# Reading a minibinder's interface with a transposase helix-turn-helix protein

The target is a transposase helix-turn-helix domain-containing protein from Clupeocephala.

Target sequence, possibly a single domain: MTLDEFETLLGRVEPLITRQDTKMRRAITARESLSLTLRFLATGETYKSLSFQYRIGATTVSDIVKHTCAALHQVLKDDFLKVRNP

Starting minibinder: MSKKEKIPEEAAKAMQDYFELMMKGADDDDDDDDDDDDDEEYKKALKKHRKKVKKARKKLKKIRKKLKKKFAKSSAFRLFKKLHKMLVKAQ

Predicted structure:
Amino acid sequence: MTLDEFETLLGRVEPLITRQDTKMRRAITARESLSLTLRFLATGETYKSLSFQYRIGATTVSDIVKHTCAALHQVLKDDFLKVRNP
Amino acid sequence: MSKKEKIPEEAAKAMQDYFELMMKGADDDDDDDDDDDDDEEYKKALKKHRKKVKKARKKLKKIRKKLKKKFAKSSAFRLFKKLHKMLVKAQ
Repeated sequence: MTLDEFETLLGRVEPLITRQDTKMRRAITARESLSLTLRFLATGETYKSLSFQYRIGATTVSDIVKHTCAALHQVLKDDFLKVRNP
Repeated sequence: MSKKEKIPEEAAKAMQDYFELMMKGADDDDDDDDDDDDDEEYKKALKKHRKKVKKARKKLKKIRKKLKKKFAKSSAFRLFKKLHKMLVKAQ
């Protein structure tokens, strides 16, 4: 159930996350980036706590969260623009 | 002005506002250096932030219900619903 929902979301955001990653050379995959970001948004854990769980620096966590949230927002905007302008 | 015609814009903005609110709370990590006993301002700010998060989550829930009424079959509603569901489950 949650895996199917996660995979659908990942397919939509992965191209956007990967495009931004080529400039920063991320230490984790798009899948892990999305997982980390959704966990952050759901729990409000600190970047330090997420840093330990994902074995990456807290600054890297911050960057990942920012870029993934931007990707999520863009995917939502794109879909909602299609509804407005069918 | 029809609220139904504004719902898609409101939905995307409300989700982005939630993202920004969560990131702003995390960027205020002065708690790492908060060895000063002058943290009454920080405690007030933290409580205020938690209220804003609770309010933002309620707004997302209301918007999901509005989207379901008019846009239940749209990909936009399904995406918004999936995101909101993941945020509410907390795991």

Every structure and binding outcome here is a computed prediction, not a laboratory measurement.

## The helices facing target Y47 and L41

What happens when the starting binder receives P8G and A26G? It is predicted to bind far more weakly, so the start remains the working design. In the binder's first helix, P8 rests against target F80, and A26 against target F40 and Y47. Glycine removes both side chains and may loosen the helix, but the variant cannot be placed reliably on the target, and neither substitution can be blamed alone.

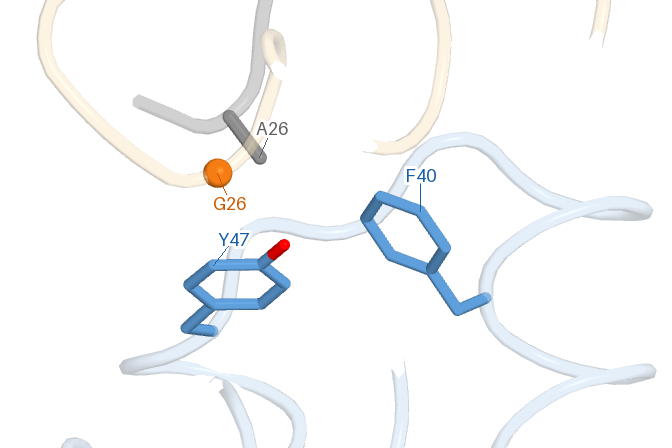
A26G beside target F40 and Y47, with the old side chain in gray, the new residue in orange and target residues in blue. These views use one predicted model apiece and draw its polar contacts as dashes; a bond that most other predictions lack is treated as absent in the text.

How do A76E and L87W fare in the binder's third helix? Together they are predicted to impair binding severely. Binder A76 lies against target D79 and F80, while binder L87 touches target L41. No dependable complex emerges, though repulsion between the new glutamate and target D79 is one plausible cause.

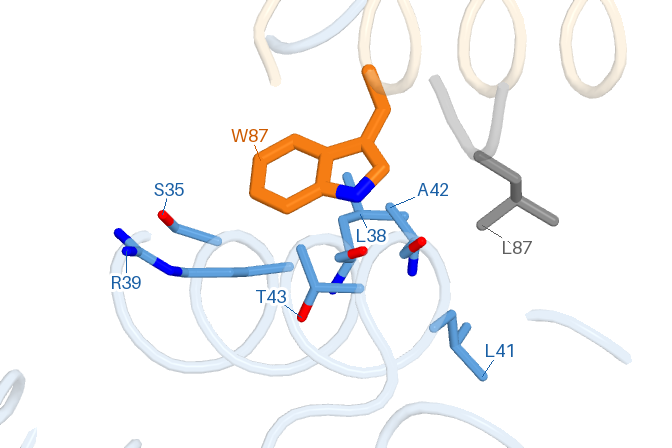
L87W overlaid on the earlier pose, near target L38, L41 and A42.

## The first helix along the target's C-terminal stretch

What follows from E9I and A12H in the binder? Predicted binding is much weaker, with no clear docking position. Isoleucine cannot keep the salt bridge from binder E9 to target R84. Binder A12 only grazes target H73, K77 and F80, and a bulky, polar histidine may fit that gap poorly.

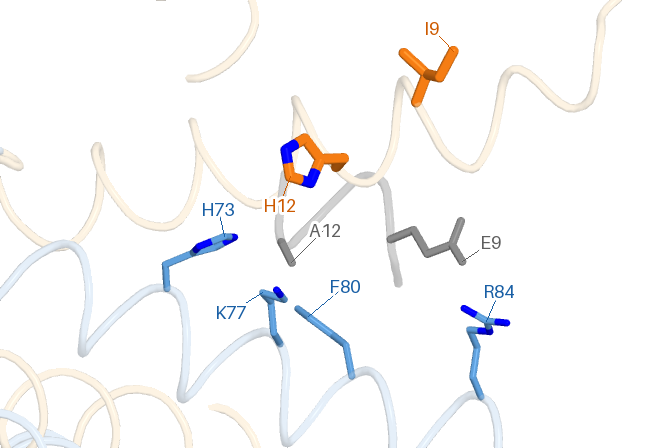
A12H and E9I overlaid on the earlier pose, with target H73, K77, F80 and R84.

Suppose the binder takes Q16L and Y18L instead? The pair is predicted to impair binding greatly. Binder Q16 contacts target H73, and binder Y18 both leans on target L41 and hydrogen-bonds to its backbone. The variant's placement is uncertain, but a leucine side chain cannot make that bond, which may contribute.

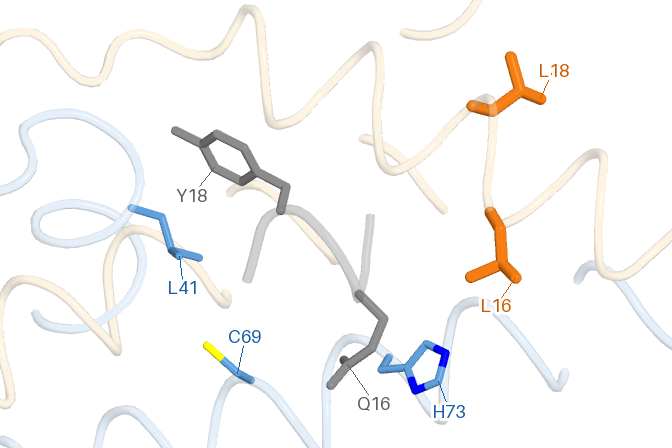
Q16L and Y18L overlaid on the earlier pose, with target L41, C69 and H73.

How does the binder respond to F19L and F71Y? It is predicted to bind much more weakly, and its new contacts are unresolved. Binder F19 spans target L41, C69 and L72, a hydrophobic patch that leucine may fill less completely. The other substitution adds a hydroxyl where binder F71, in a loop, meets target V83.

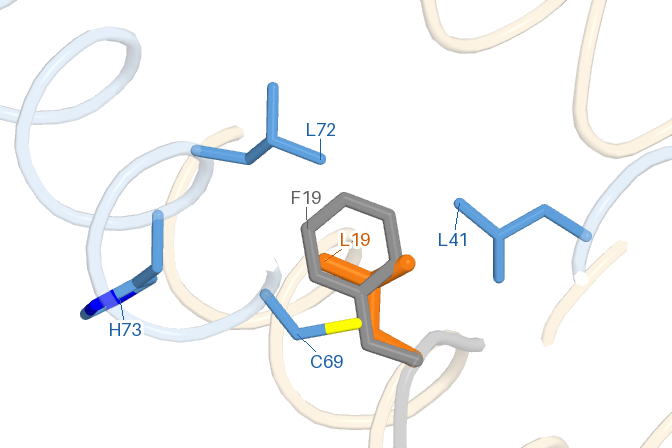
F19L among target L41, C69, L72 and H73.

What does pairing P8G with A12V do? This round is predicted to improve binding, and both substitutions enter the working design. Where binder A12 made only glancing contact, V12 nestles against target L76, K77, F80 and L81. Binder G8 merely brushes target F80 and L81, giving up proline's firmer contact with target F80.

Nearby, binder E9 trades its salt bridge to target R84 for contact with target L81, binder F71 moves from target V83 to target F80, and binder F80 leaves target L76. Valine filling a mostly hydrophobic hollow is an attractive explanation, although it is never tested alone.

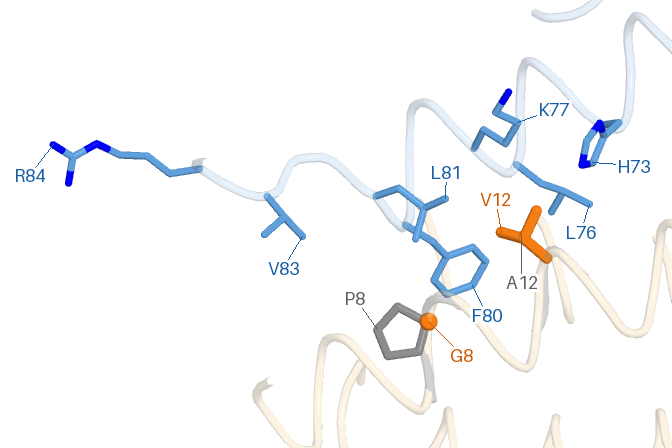
A12V and P8G with target L76, K77, F80 and L81.

## Around target F80 and E5

With that pair in place, what comes of G8D and F77I? The binder is predicted to bind far more weakly than the working design. Binder G8 and F77 both sit at the fringe of target F80, so their slight contacts explain little, and the variant has no trustworthy placement. Aspartate's charge may be unwelcome beside target F80 and L81.

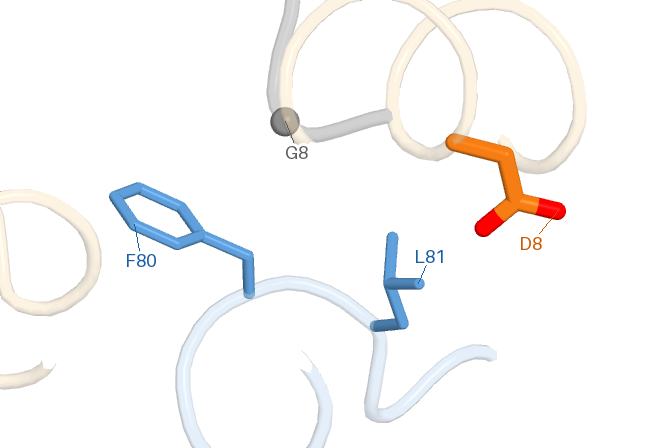
G8D overlaid on the earlier pose, beside target F80 and L81.

What about L67I in the binder's second helix, with K82P in its third? Predicted binding weakens sharply. Binder I67 still reaches target F80, and P82 keeps lysine's contact with target E5 while adding target M1. However, the binder shifts, its L79 meeting target L9 and its M86 leaving target E5. Proline may distort the helix, and it removes a positive charge near an acidic residue.

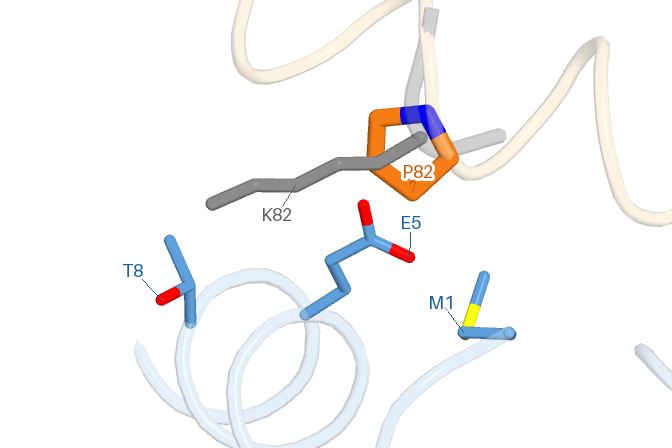
K82P near target M1, E5 and T8.

How do binder substitutions V12I, A76G and F80N work out? They are predicted to impair binding heavily, leaving no reliable arrangement. All three original residues touch target F80. Isoleucine may overfill valine's hollow, while glycine and asparagine withdraw nonpolar surface from around the target's ring, but these effects cannot be separated.

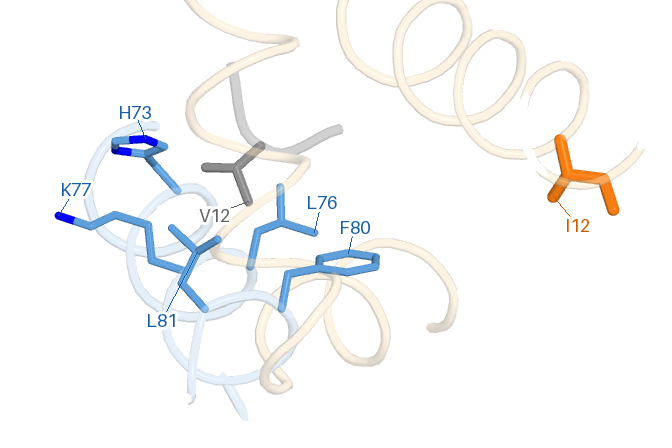
V12I overlaid on the earlier pose, among target L76, K77, F80 and L81.

What if the binder carries Y18V, K82R and A90K? Much weaker binding is predicted, without a settled position on the target. Valine cannot reproduce the hydrogen bond from binder Y18 to target L41, and K90 puts a long, charged side chain where alanine skimmed target A42. Arginine preserves the positive charge near target E5, making it a less obvious suspect.

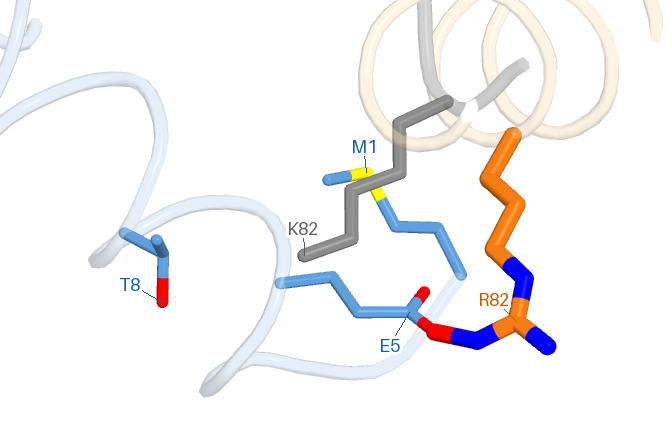
K82R near target M1, E5 and T8.

Where do A11K and S75Y take the binder? They bring a large loss in predicted binding. Binder A11 sits against target F80, while binder S75 hardly reaches target D79. Both replacements are much larger and could crowd the interface, though the modelled complex is too uncertain to show this.

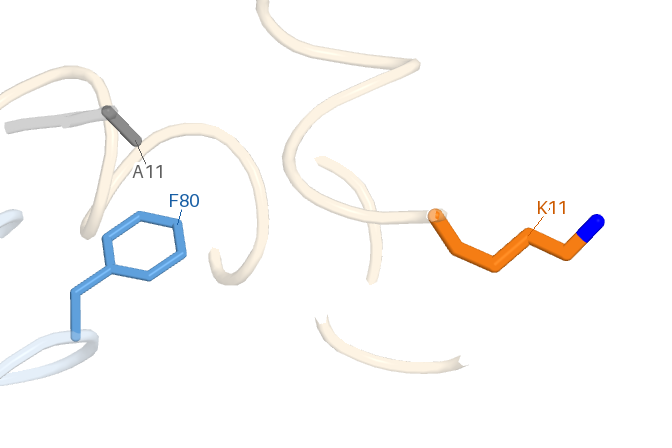
A11K overlaid on the earlier pose, next to target F80.

What is the effect of V12P with F71P? The binder is predicted to bind far more weakly and finds no convincing fit. Its V12 occupies the hollow at target L76, K77, F80 and L81, and its F71 also touches target F80. Proline lacks the backbone hydrogen that a helix uses, so it may disturb the first helix, while in the loop it takes away an aromatic ring.

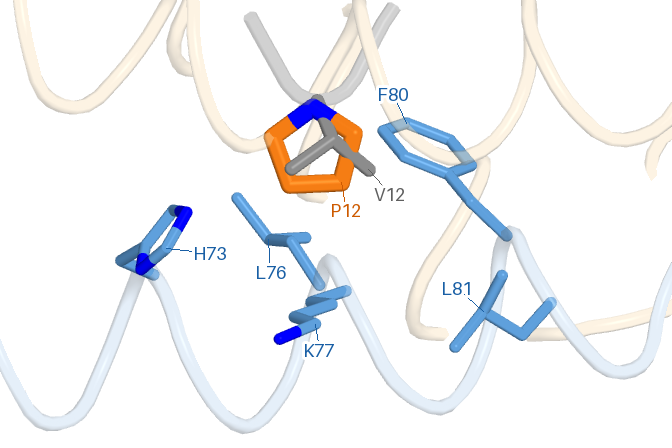
V12P among target H73, L76, K77, F80 and L81.

## The surface around target L41 and K48

How does the binder fare with E9F, D29L and L87Y? It is predicted to bind more tightly, and all three substitutions join the working design. Binder F9 contacts target L81 as glutamate did, and binder Y87 retains leucine's contact with target L41. Binder D29 touched target T46, whereas L29 has no lasting partner. Elsewhere, binder L79 exchanges target V75 for target L9, and binder M86 loses target E5.

Aromatic rings may cover the two target leucines better, but the contacts do not single out a cause.

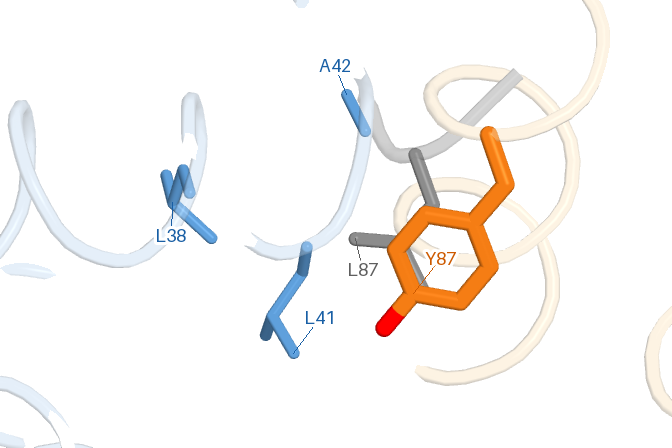
L87Y beside target L38, L41 and A42.

What do D33E and K85H do to this binder? Predicted binding is essentially unchanged, so neither is kept. Binder D33 forms a salt bridge with target K48 that E33 does not maintain, and binder position 85 has no stable target contact with either side chain. Binder Y87 gains contact with target A42. The bridge may be worth little, or its loss may be offset.

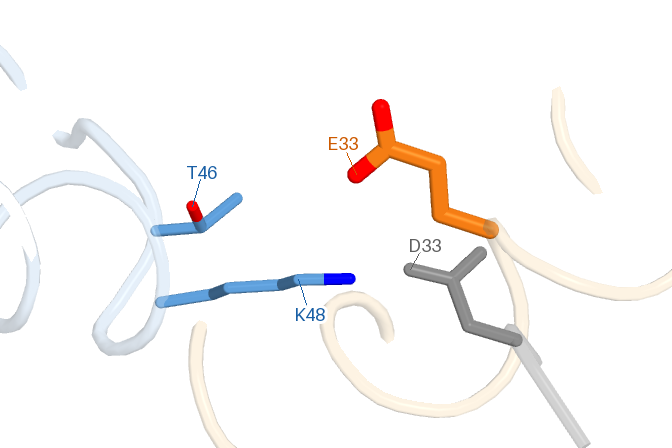
D33E near target T46 and K48.

What results from F19K alongside F71Y? The combination is predicted to impair binding severely, with no credible docking. Lysine would bring a charge into the nonpolar patch of target L41, C69 and L72 that binder F19 covers. Both rounds that replace F19 also change binder F71, now against target F80, to tyrosine, so that substitution could also be responsible.

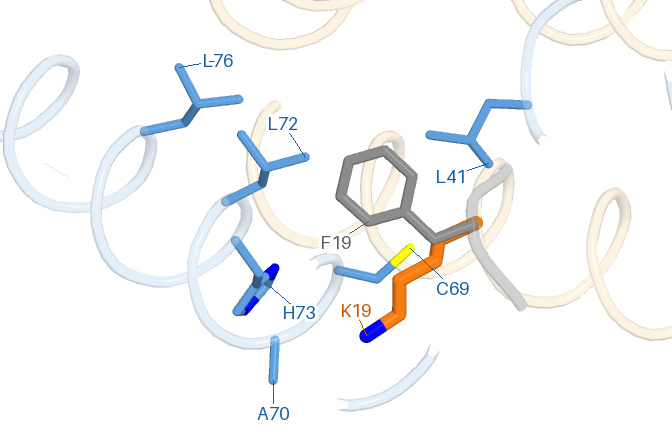
F19K among target L41, C69, L72 and L76.

And how do binder substitutions F80M and K82Q compare with the working design? The variant is predicted to bind much more weakly. Binder position 80 abandons target F80 for target L41, and Q82 touches target M1 instead of forming lysine's salt bridge with target E5. As the binder shifts, its D27 pairs with target K66, but its A11, V12 and A76 lose target F80, L81 and D79, respectively. The ring, the charge or both may help hold the earlier alignment.

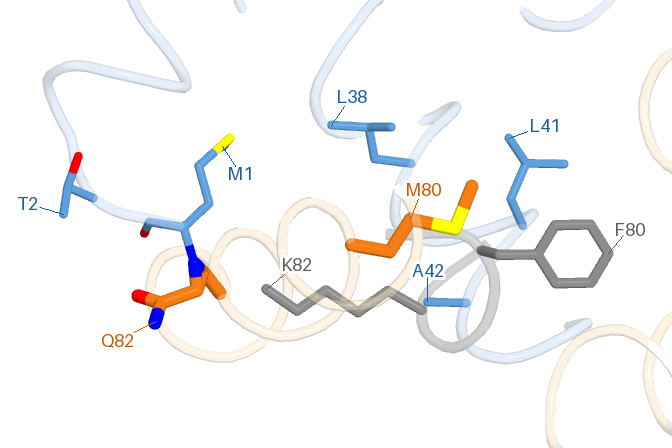
K82Q and F80M with target M1, L38 and L41, the earlier binder overlaid on the new pose.

## The whole interface

The best design overall carries P8G, E9F, A12V, D29L and L87Y. It is predicted to bind more tightly than the start, with a confidently modelled interface.

Final sequence: MSKKEKIGFEAVKAMQDYFELMMKGADDLDDDDDDDDDDEEYKKALKKHRKKVKKARKKLKKIRKKLKKKFAKSSAFRLFKKLHKMYVKAQ

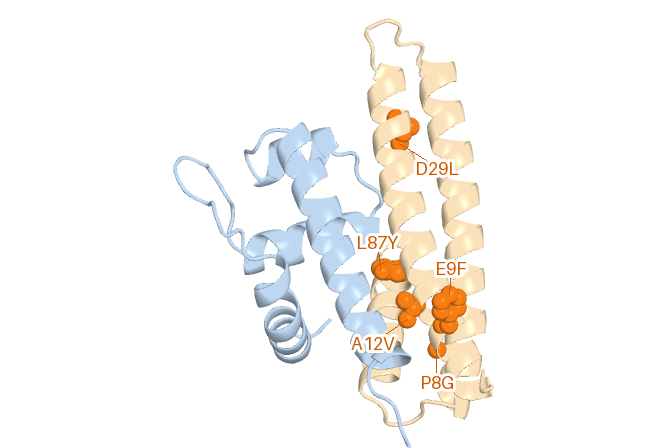
The final complex, with the target in pale blue, the binder in pale orange and side chains that differ from the start as orange spheres.

The predictions favor hydrophobic coverage of two target regions. Around target L76, F80 and L81, they favor valine at binder position 12, small alanines at 11 and 76, and nonpolar side chains at F9, M15, L67, F71, L79 and F80 of the binder. Around target F40, L41 and C69, they favor a binder that keeps F19, M22, M23 and A26, with tyrosine at 87 and with Y18 and R57 hydrogen-bonding to the target backbone. At the edge, binder K82 complements target E5, while the salt bridge to target K48 appears dispensable.

Because the substitutions come in groups, these preferences are inferences. The predictions argue against adding proline within the contacting helices, putting charges into the hydrophobic patches, enlarging the alanines beside target F80, and giving up the aromatic rings at binder positions 18, 19 and 80.